Designing a nanobody against a flatworm protein

The target is a polysaccharide biosynthesis domain-containing protein from Platyhelminthes.

Target sequence: MPPELELCWATKAYQHAEIHFNLLCALPDTRLLKLTSLDDVIYQRFEEIFNGMELKSMDELQLKSESSKATWRDFCNEFKEKVDDFNFATLLRLDASKGYDATNTCIVPRIQFLTIEIARNRRGLNDTRTLQKYNKKIS

Starting nanobody, numbered sequentially along its chain: QVQLQESGGGLVQAGGSLRLSCAVSGITFSDLQLYWYRQAPGKQRELVAIIRDDGSTYYADSAKGRFTISRDNTKNTVYLQMDNLKPEDTAVYYCNAIQDLYEYWGQGTQVTVSS

Structure prediction before any mutation:
Amino acid sequence: MPPELELCWATKAYQHAEIHFNLLCALPDTRLLKLTSLDDVIYQRFEEIFNGMELKSMDELQLKSESSKATWRDFCNEFKEKVDDFNFATLLRLDASKGYDATNTCIVPRIQFLTIEIARNRRGLNDTRTLQKYNKKIS
Amino acid sequence: QVQLQESGGGLVQAGGSLRLSCAVSGITFSDLQLYWYRQAPGKQRELVAIIRDDGSTYYADSAKGRFTISRDNTKNTVYLQMDNLKPEDTAVYYCNAIQDLYEYWGQGTQVTVSS
């Protein structure tokens, strides 16, 4: 991968993270959020496959384990032709109570990001008041 | 190409009413969650109202009881009815949609409320 192309990917990933975090901070209740036209379908499939998964504070090593990657690969492939750019590299916050910083991010496919964040929203894990104290770190 | 186009702004006296419209094209409107934001001179852009695809709504405290967001899926249009307008409502009003982390904004429409 040429260095210029790698920098372009990183720039887009940070832009997406900024848009997402600003949205989380702008809403009084992130249960109001809709991230995709398929949120209901994505969340239903998530609950069927990943029942009981811890979402509030995630461990990157567990997320990147071979068994986790295999299950997520199969899940993500269900949405291959349904979600634009479904496998695009996307920044995910590991701890839902914190913002996007170097110690709290990892790179995942776009559909995995969407799935986790839809579930976090619906389960009330993205608490706007908690997240707003990180807002000035983005400016 | 996705386009959001606001209209209906203008000059109105305090206590008056305006209805803003935002026409949406290039994307499936019935699936969208739609937002109205506003930005007064020298201030940051702020959320005014949200309407979800199921028709449920949310209002910022500054808009509650005076503003009503609505949608017409047959016309691919979202509306902001603004009643009992005050000079502090003077701002550029923006229509916004976010889908799949892609952000879409209109160009904005000026609302000016004179005392």
């Amino acid at each position: 991968m040429p260095p210029e192309l790698e920098l372009c990917w990183a720039t887009k990933a940070y832009q997406h993270a900024e848009i997402h975090f600003n949205l989380l901070c702008a809403l009084p209740d992130t249960r109001l959020l809709k991230l995709t036209s398929l949120d209901d379908v994505i969340y239903q499939r998530f609950e069927e496959i990943f029942n009981g998964m811890e979402l509030k504070s995630m461990d990157e090593l567990q997320l990147k384990s071979e068994s986790s990657k295999a299950t997520w690969r199969d899940f993500c492939n269900e949405f291959k032709e349904k979600v634009d750019d479904f496998n695009f590299a996307t920044l995910l916050r590991l701890d839902a109570s914190k913002g996007y910083d170097a110690t709290n991010t990892c790179i995942v496919p776009r559909i995995q990001f969407l799935t986790i964040e839809i579930a976090r929203n619906r389960r009330g894990l993205n608490d706007t008041r908690t997240l707003q104290k990180y807002n000035k770190k983005i400016s | 190409q996705v386009q959001l186009q606001e209209s209906g702004g203008g000059l109105v006296q305090a206590g008056g009413s305006l209805r803003l419209s935002c026409a949406v094209s290039g994307i499936t409107f019935s699936d969208l969650q739609l937002y109205w934001y506003r930005q007064a001179p020298g201030k940051q852009r702020e959320l005014v109202a949200i309407i979800r695809d199921d028709g449920s709504t949310y209002y910022a405290d500054s808009a509650k009881g005076r503003f009503t967001i609505s949608r017409d899926n047959t016309k691919n249009t979202v509306y902001l009815q603004m009643d009992n307008l005050k000079p502090e409502d003077t701002a550029v009003y923006y229509c916004n949609a976010i889908q799949d982390l892609y952000e879409y904004w209109g160009q904005g429409t000026q609302v000016t409320v004179s005392s």

Every structure and outcome here is a computer prediction, with nothing measured in a lab.

What does D31E+Q99K do to the starting binder, our first reference? In CDR1, D31 touches target S37 and hydrogen-bonds to target K34 through its backbone, while Q99 in CDR3 only grazes target L35 and S37.

Prediction: The variant is expected to bind more tightly and becomes the reference. Neither new side chain holds a steady contact, so the gain may be indirect. Two other hydrogen bonds go, but binder R52 now packs against target K34 and binder D54 forms a salt bridge with it.

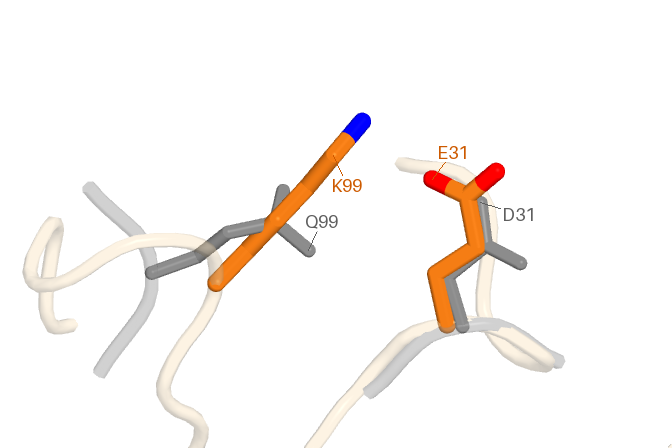
D31E+Q99K, with the old binder laid onto the new pose, old side chains gray and new ones orange, and no target residue (blue in other close-ups) near enough to draw. Dashes in these pictures mark polar contacts in a single prediction; the discussion ignores those that don't recur across predictions.

How does Y35R fare? This CDR1 tyrosine lightly brushes target L27 and L33.

Prediction: The modelled interaction gets weaker. The arginine only skims target L23 and L33, and binder Q33 loses its packing on target K34. A charge probably sits poorly among these leucines.

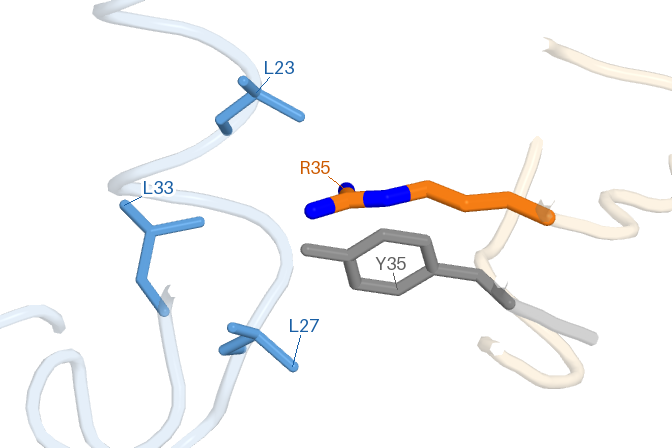
Y35R with target L23, L27 and L33.

What about R52N+E103Q? R52 in CDR2 hydrogen-bonds to the backbone of target L32 and rests on target K34, while E103 in CDR3 lies against target I19.

Prediction: The modelled interface deteriorates sharply. No reliable binding arrangement emerges, and either lost charge or the shorter reach at 52 could be responsible.

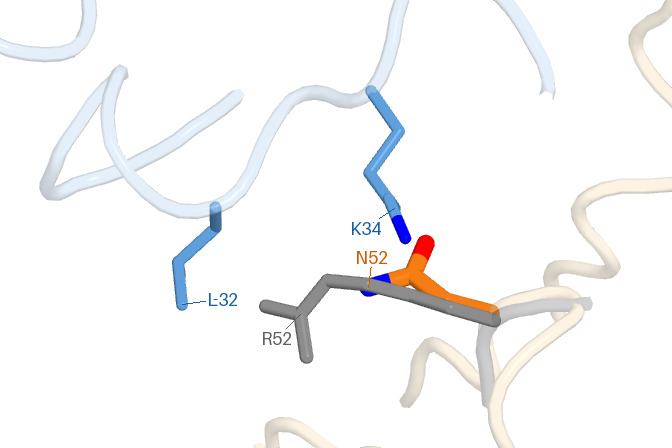
R52N with target L32 and K34.

What follows from D53E+Y102F? D53 in CDR2 forms a salt bridge with target K34 and touches target S37. Y102 in CDR3 hydrogen-bonds to target D85.

Prediction: Binding is predicted to be far weaker, with no dependable placement of the binder. Phenylalanine lacks the hydroxyl for that hydrogen bond and glutamate holds its charge farther out, so both are suspects.

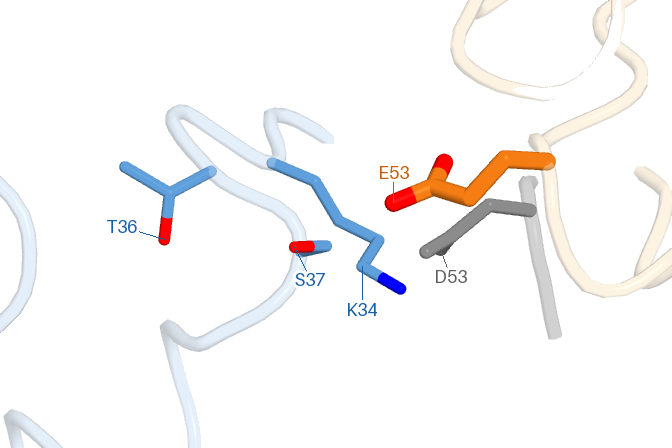
D53E with target K34, T36 and S37.

Next, what does R52Y+K99Q do? It replaces the arginine that meets target L32 and K34, and reverts K99, which has no steady partner.

Prediction: A large drop in affinity is expected, and the docking becomes uncertain. A rigid ring may fit badly at 52, though the reversion could also matter.

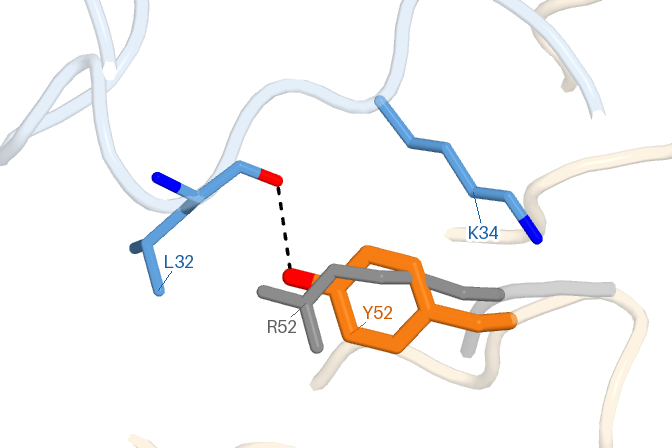
R52Y with target L32 and K34.

How about I50D+L101Y? I50 in CDR2 grazes target L27 and L32. L101 in CDR3 nestles among target L35 and the helical residues H16, H20 and F113.

Prediction: The modelled interaction gets much weaker, leaving no trustworthy complex. Aspartate brings a charge toward leucines, and tyrosine may overfill the pocket around 101.

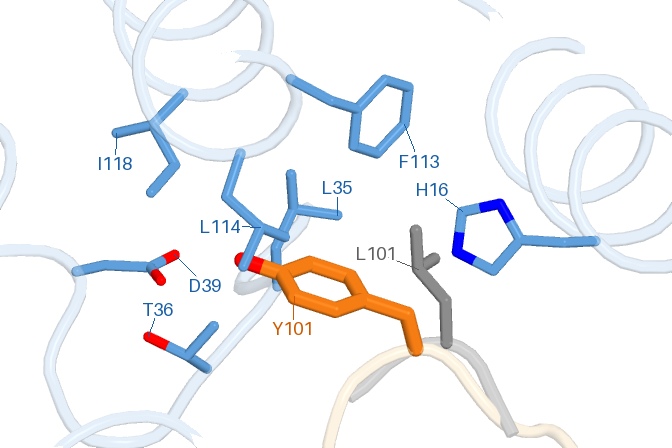
L101Y, laid onto the earlier design's pose, with target H16, L35, T36, D39, F113, L114 and I118.

What happens with R52N+Y58M? R52 contacts target L32 and K34, and Y58, also in CDR2, leans on target P28 and L32.

Prediction: The modelled interface improves, and this variant is the new reference. N52 keeps both of the arginine's contacts, while M58 adds target L27 and D29. Binder Y35, L47 and I50 gain packing on target L23, A26 and L27, respectively, although binder Q33 leaves target K34. Flexible methionine may let this hydrophobic face settle closer. Since N52 is tolerated here, either E103Q caused the earlier drop or N52 needs M58 beside it.

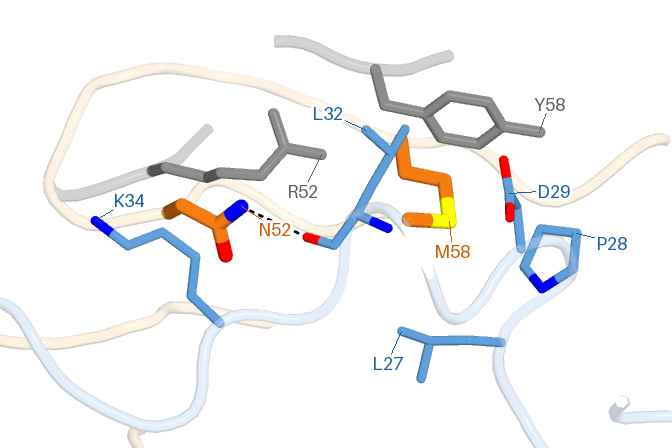
R52N+Y58M with target L27, P28, D29, L32 and K34.

Where does M58Y+D100E lead? M58 spans target L27, P28, D29 and L32, and D100 in CDR3 sits near the similarly charged target D84.

Prediction: The pair is expected to reduce affinity. E100 touches target T36 and hydrogen-bonds to the backbone of target D84, but the like charges stay close. Y58 covers only target P28 and L32, and binder L47 loses its packing. The smaller hydrophobic contact is one plausible cause.

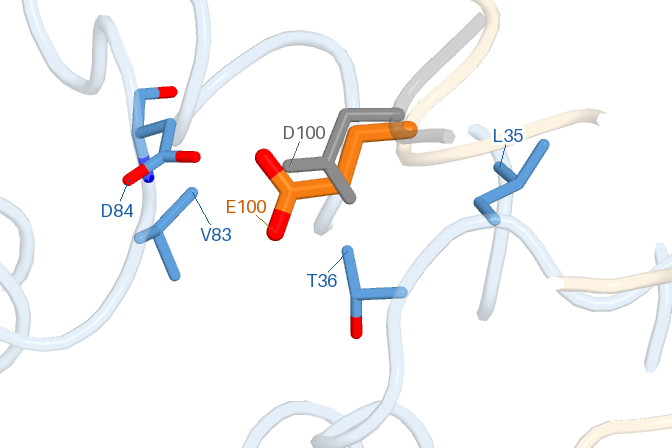
D100E with target L35, T36, V83 and D84.

What does D53L do alone? The aspartate pairs with target K34 and rests against target S37.

Prediction: The variant is predicted to bind much more weakly and finds no convincing position. Leucine is similar in size but cannot form a salt bridge, which suggests that the charge matters.

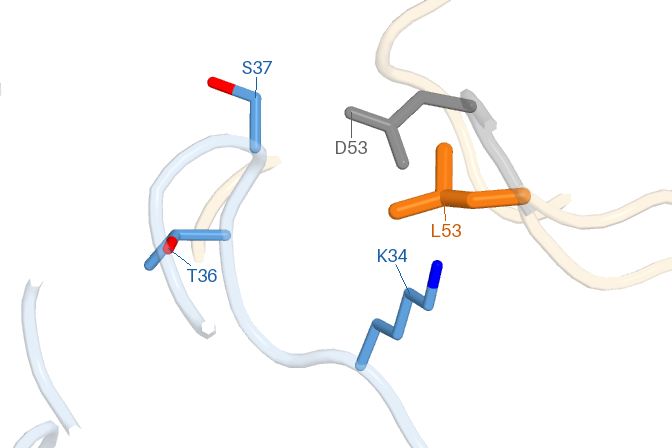
D53L with target K34, T36 and S37.

And M58V, which swaps the methionine lying along target L27, P28, D29 and L32 for another hydrophobic residue?

Prediction: The modelled interface deteriorates greatly. V58 reaches only target L32, and binder D53 slips off target S37. Short, branched valine apparently cannot span this patch.

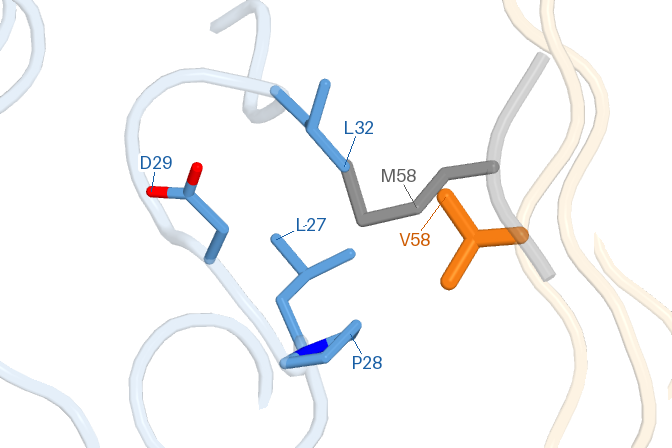
M58V with target L27, P28, D29 and L32.

How does L101M fare in the pocket where leucine meets target H16, H20, L35 and F113?

Prediction: Expected affinity falls steeply, and the binder's placement is unresolved. Methionine is also hydrophobic, so the pocket probably selects for shape as well.

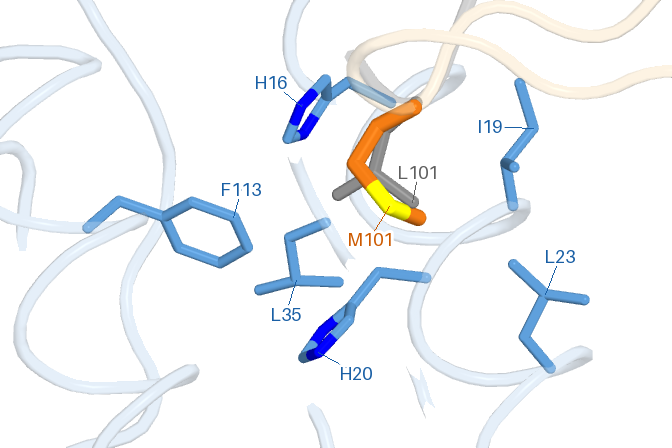
L101M with target H16, I19, H20, L23, L35 and F113.

What comes of Y35F+L101V? Binder Y35 now packs against target L23, and L101 occupies the same pocket beside target F113.

Prediction: Much weaker binding is predicted, without a reliable structure of the complex. Valine may underfill the pocket, but the lost hydroxyl at 35 cannot be ruled out.

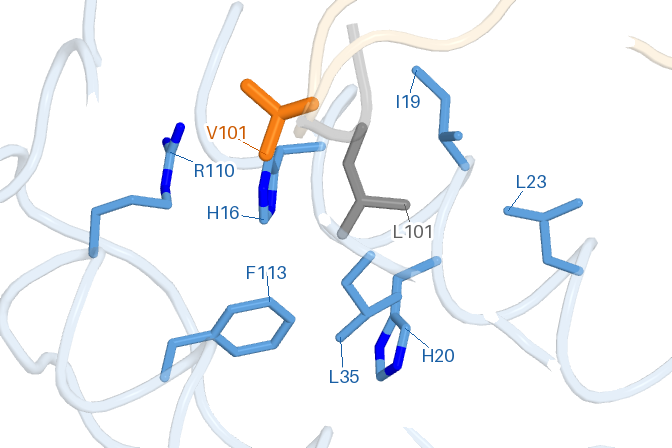
L101V, laid onto the earlier design's pose, with target H16, I19, H20, L23, L35, R110 and F113.

What about D54I+Y102R? D54 in CDR2 forms a salt bridge with target K34, and Y102 hydrogen-bonds to target D85 and R110.

Prediction: The modelled interaction weakens greatly. R102 gains a salt bridge to target D85 but no longer bonds to target R110, which may repel it. I54 only grazes target K34, and binder N52 loses both its contacts. Either mutation could account for the drop.

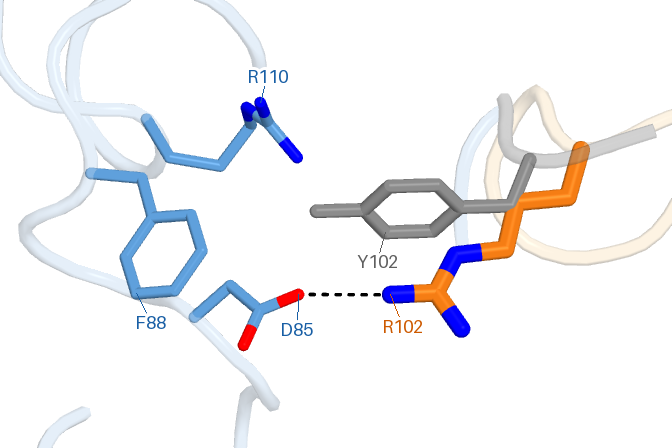
Y102R with target D85, F88 and R110.

What does L101I do, with an isomer in place of the leucine that touches target H16, H20, L35 and F113?

Prediction: It is expected to reduce affinity drastically, and no credible binding mode remains. Isoleucine has the same volume but branches nearer the backbone, again pointing to shape.

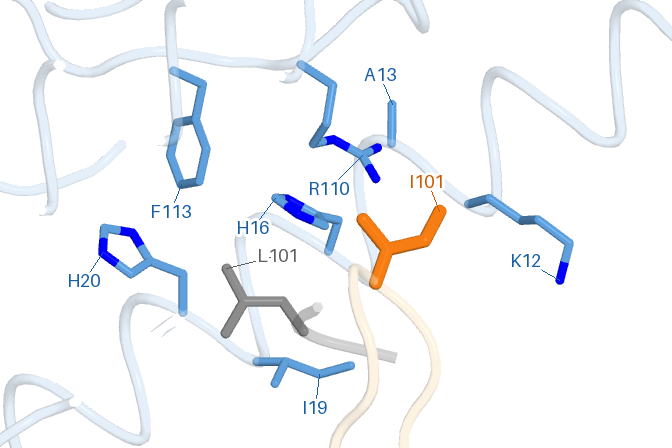
L101I, laid onto the earlier design's pose, with target K12, A13, H16, I19, H20, R110 and F113.

How does D53E fare by itself, lengthening the acid that contacts target K34 and S37?

Prediction: The binder is predicted to hold far more weakly. E53 loses the salt bridge and merely brushes target T36 and S37, while binder N52 loses its hydrogen bond. Together with D53L, this suggests that the position needs both aspartate's charge and its length.

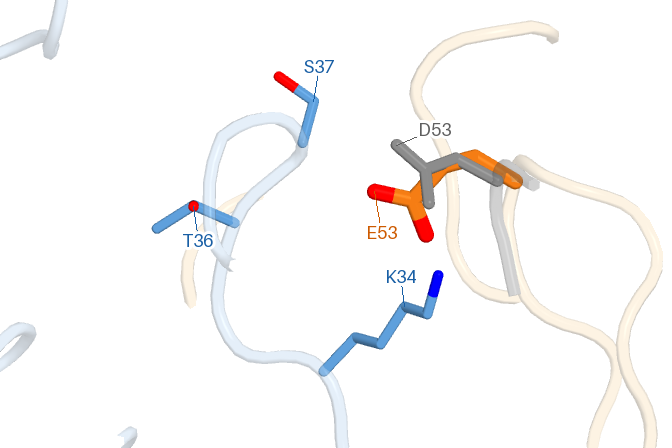
D53E with target K34, T36 and S37.

What is the effect of M58Y+Y59W? M58 covers target L27, P28, D29 and L32, while its CDR2 neighbor Y59 just reaches target P28.

Prediction: The modelled interface becomes much poorer. Y58 again touches only target P28 and L32, W59 finds no steady partner, and binder L47 leaves target L27. This fits a preference for methionine at 58, though tryptophan may add a cost of its own.

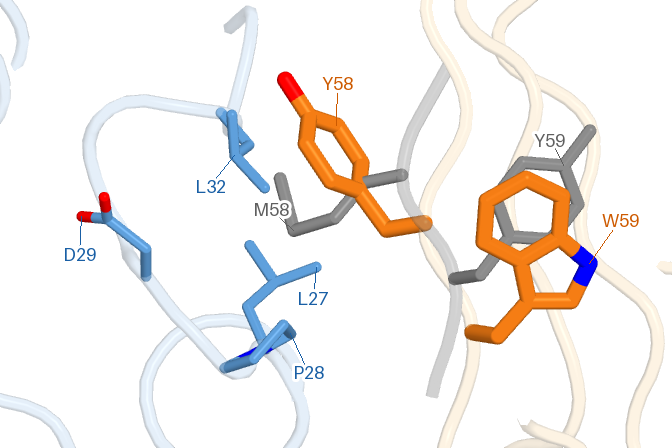
M58Y+Y59W with target L27, P28, D29 and L32.

What does I98L do? This CDR3 isoleucine packs against L23 on a target helix.

Prediction: The mutation is expected to enhance affinity and is kept. L98 still meets target L23. Binder E31 and Q33 gain packing on target S37 and K34, and the backbone of binder D100 hydrogen-bonds to that of target L35, although binder D54 loses its salt bridge. Moving the branch away from the backbone may help CDR3 seat itself.

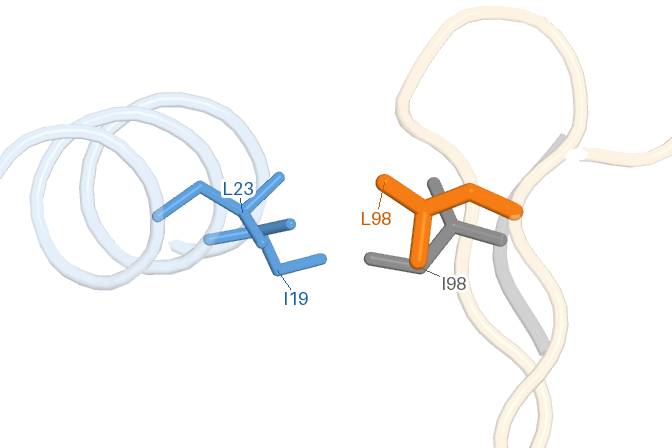
I98L with target I19 and L23.

The best design overall carries D31E+R52N+Y58M+I98L+Q99K. It is predicted to bind much more tightly than the start, with a confidently modelled interface.

Final sequence: QVQLQESGGGLVQAGGSLRLSCAVSGITFSELQLYWYRQAPGKQRELVAIINDDGSTMYADSAKGRFTISRDNTKNTVYLQMDNLKPEDTAVYYCNALKDLYEYWGQGTQVTVSS

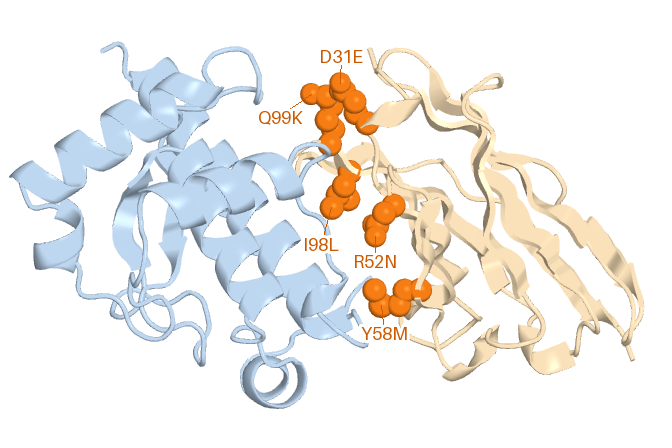
The whole final complex, with the target pale blue, the binder pale orange and the side chains that differ from the start as orange spheres.

For this target, the predictions favor closely fitted hydrophobic side chains: leucine at binder 101 among target H16, H20, L35 and F113, leucine at 98 against target L23, and methionine at 58 across target L27, P28 and L32. Binder Y35, I50 and framework L47 extend that surface over target L23 and L27.

On the polar side, they favor aspartate at binder 53 for target K34. The best model also has binder N52 bonding to the backbone of target L32, binder D100 to that of target L35, binder Y102 to target D85, and binder K99 pairing with target D84, though none of these positions was varied alone.

The clearest things to avoid, by these predictions, are arginine at binder 35, valine at 58, leucine or glutamate at 53, and methionine or isoleucine at 101. Even a conservative swap can be costly here, because length and branching seem to matter alongside charge and hydrophobicity.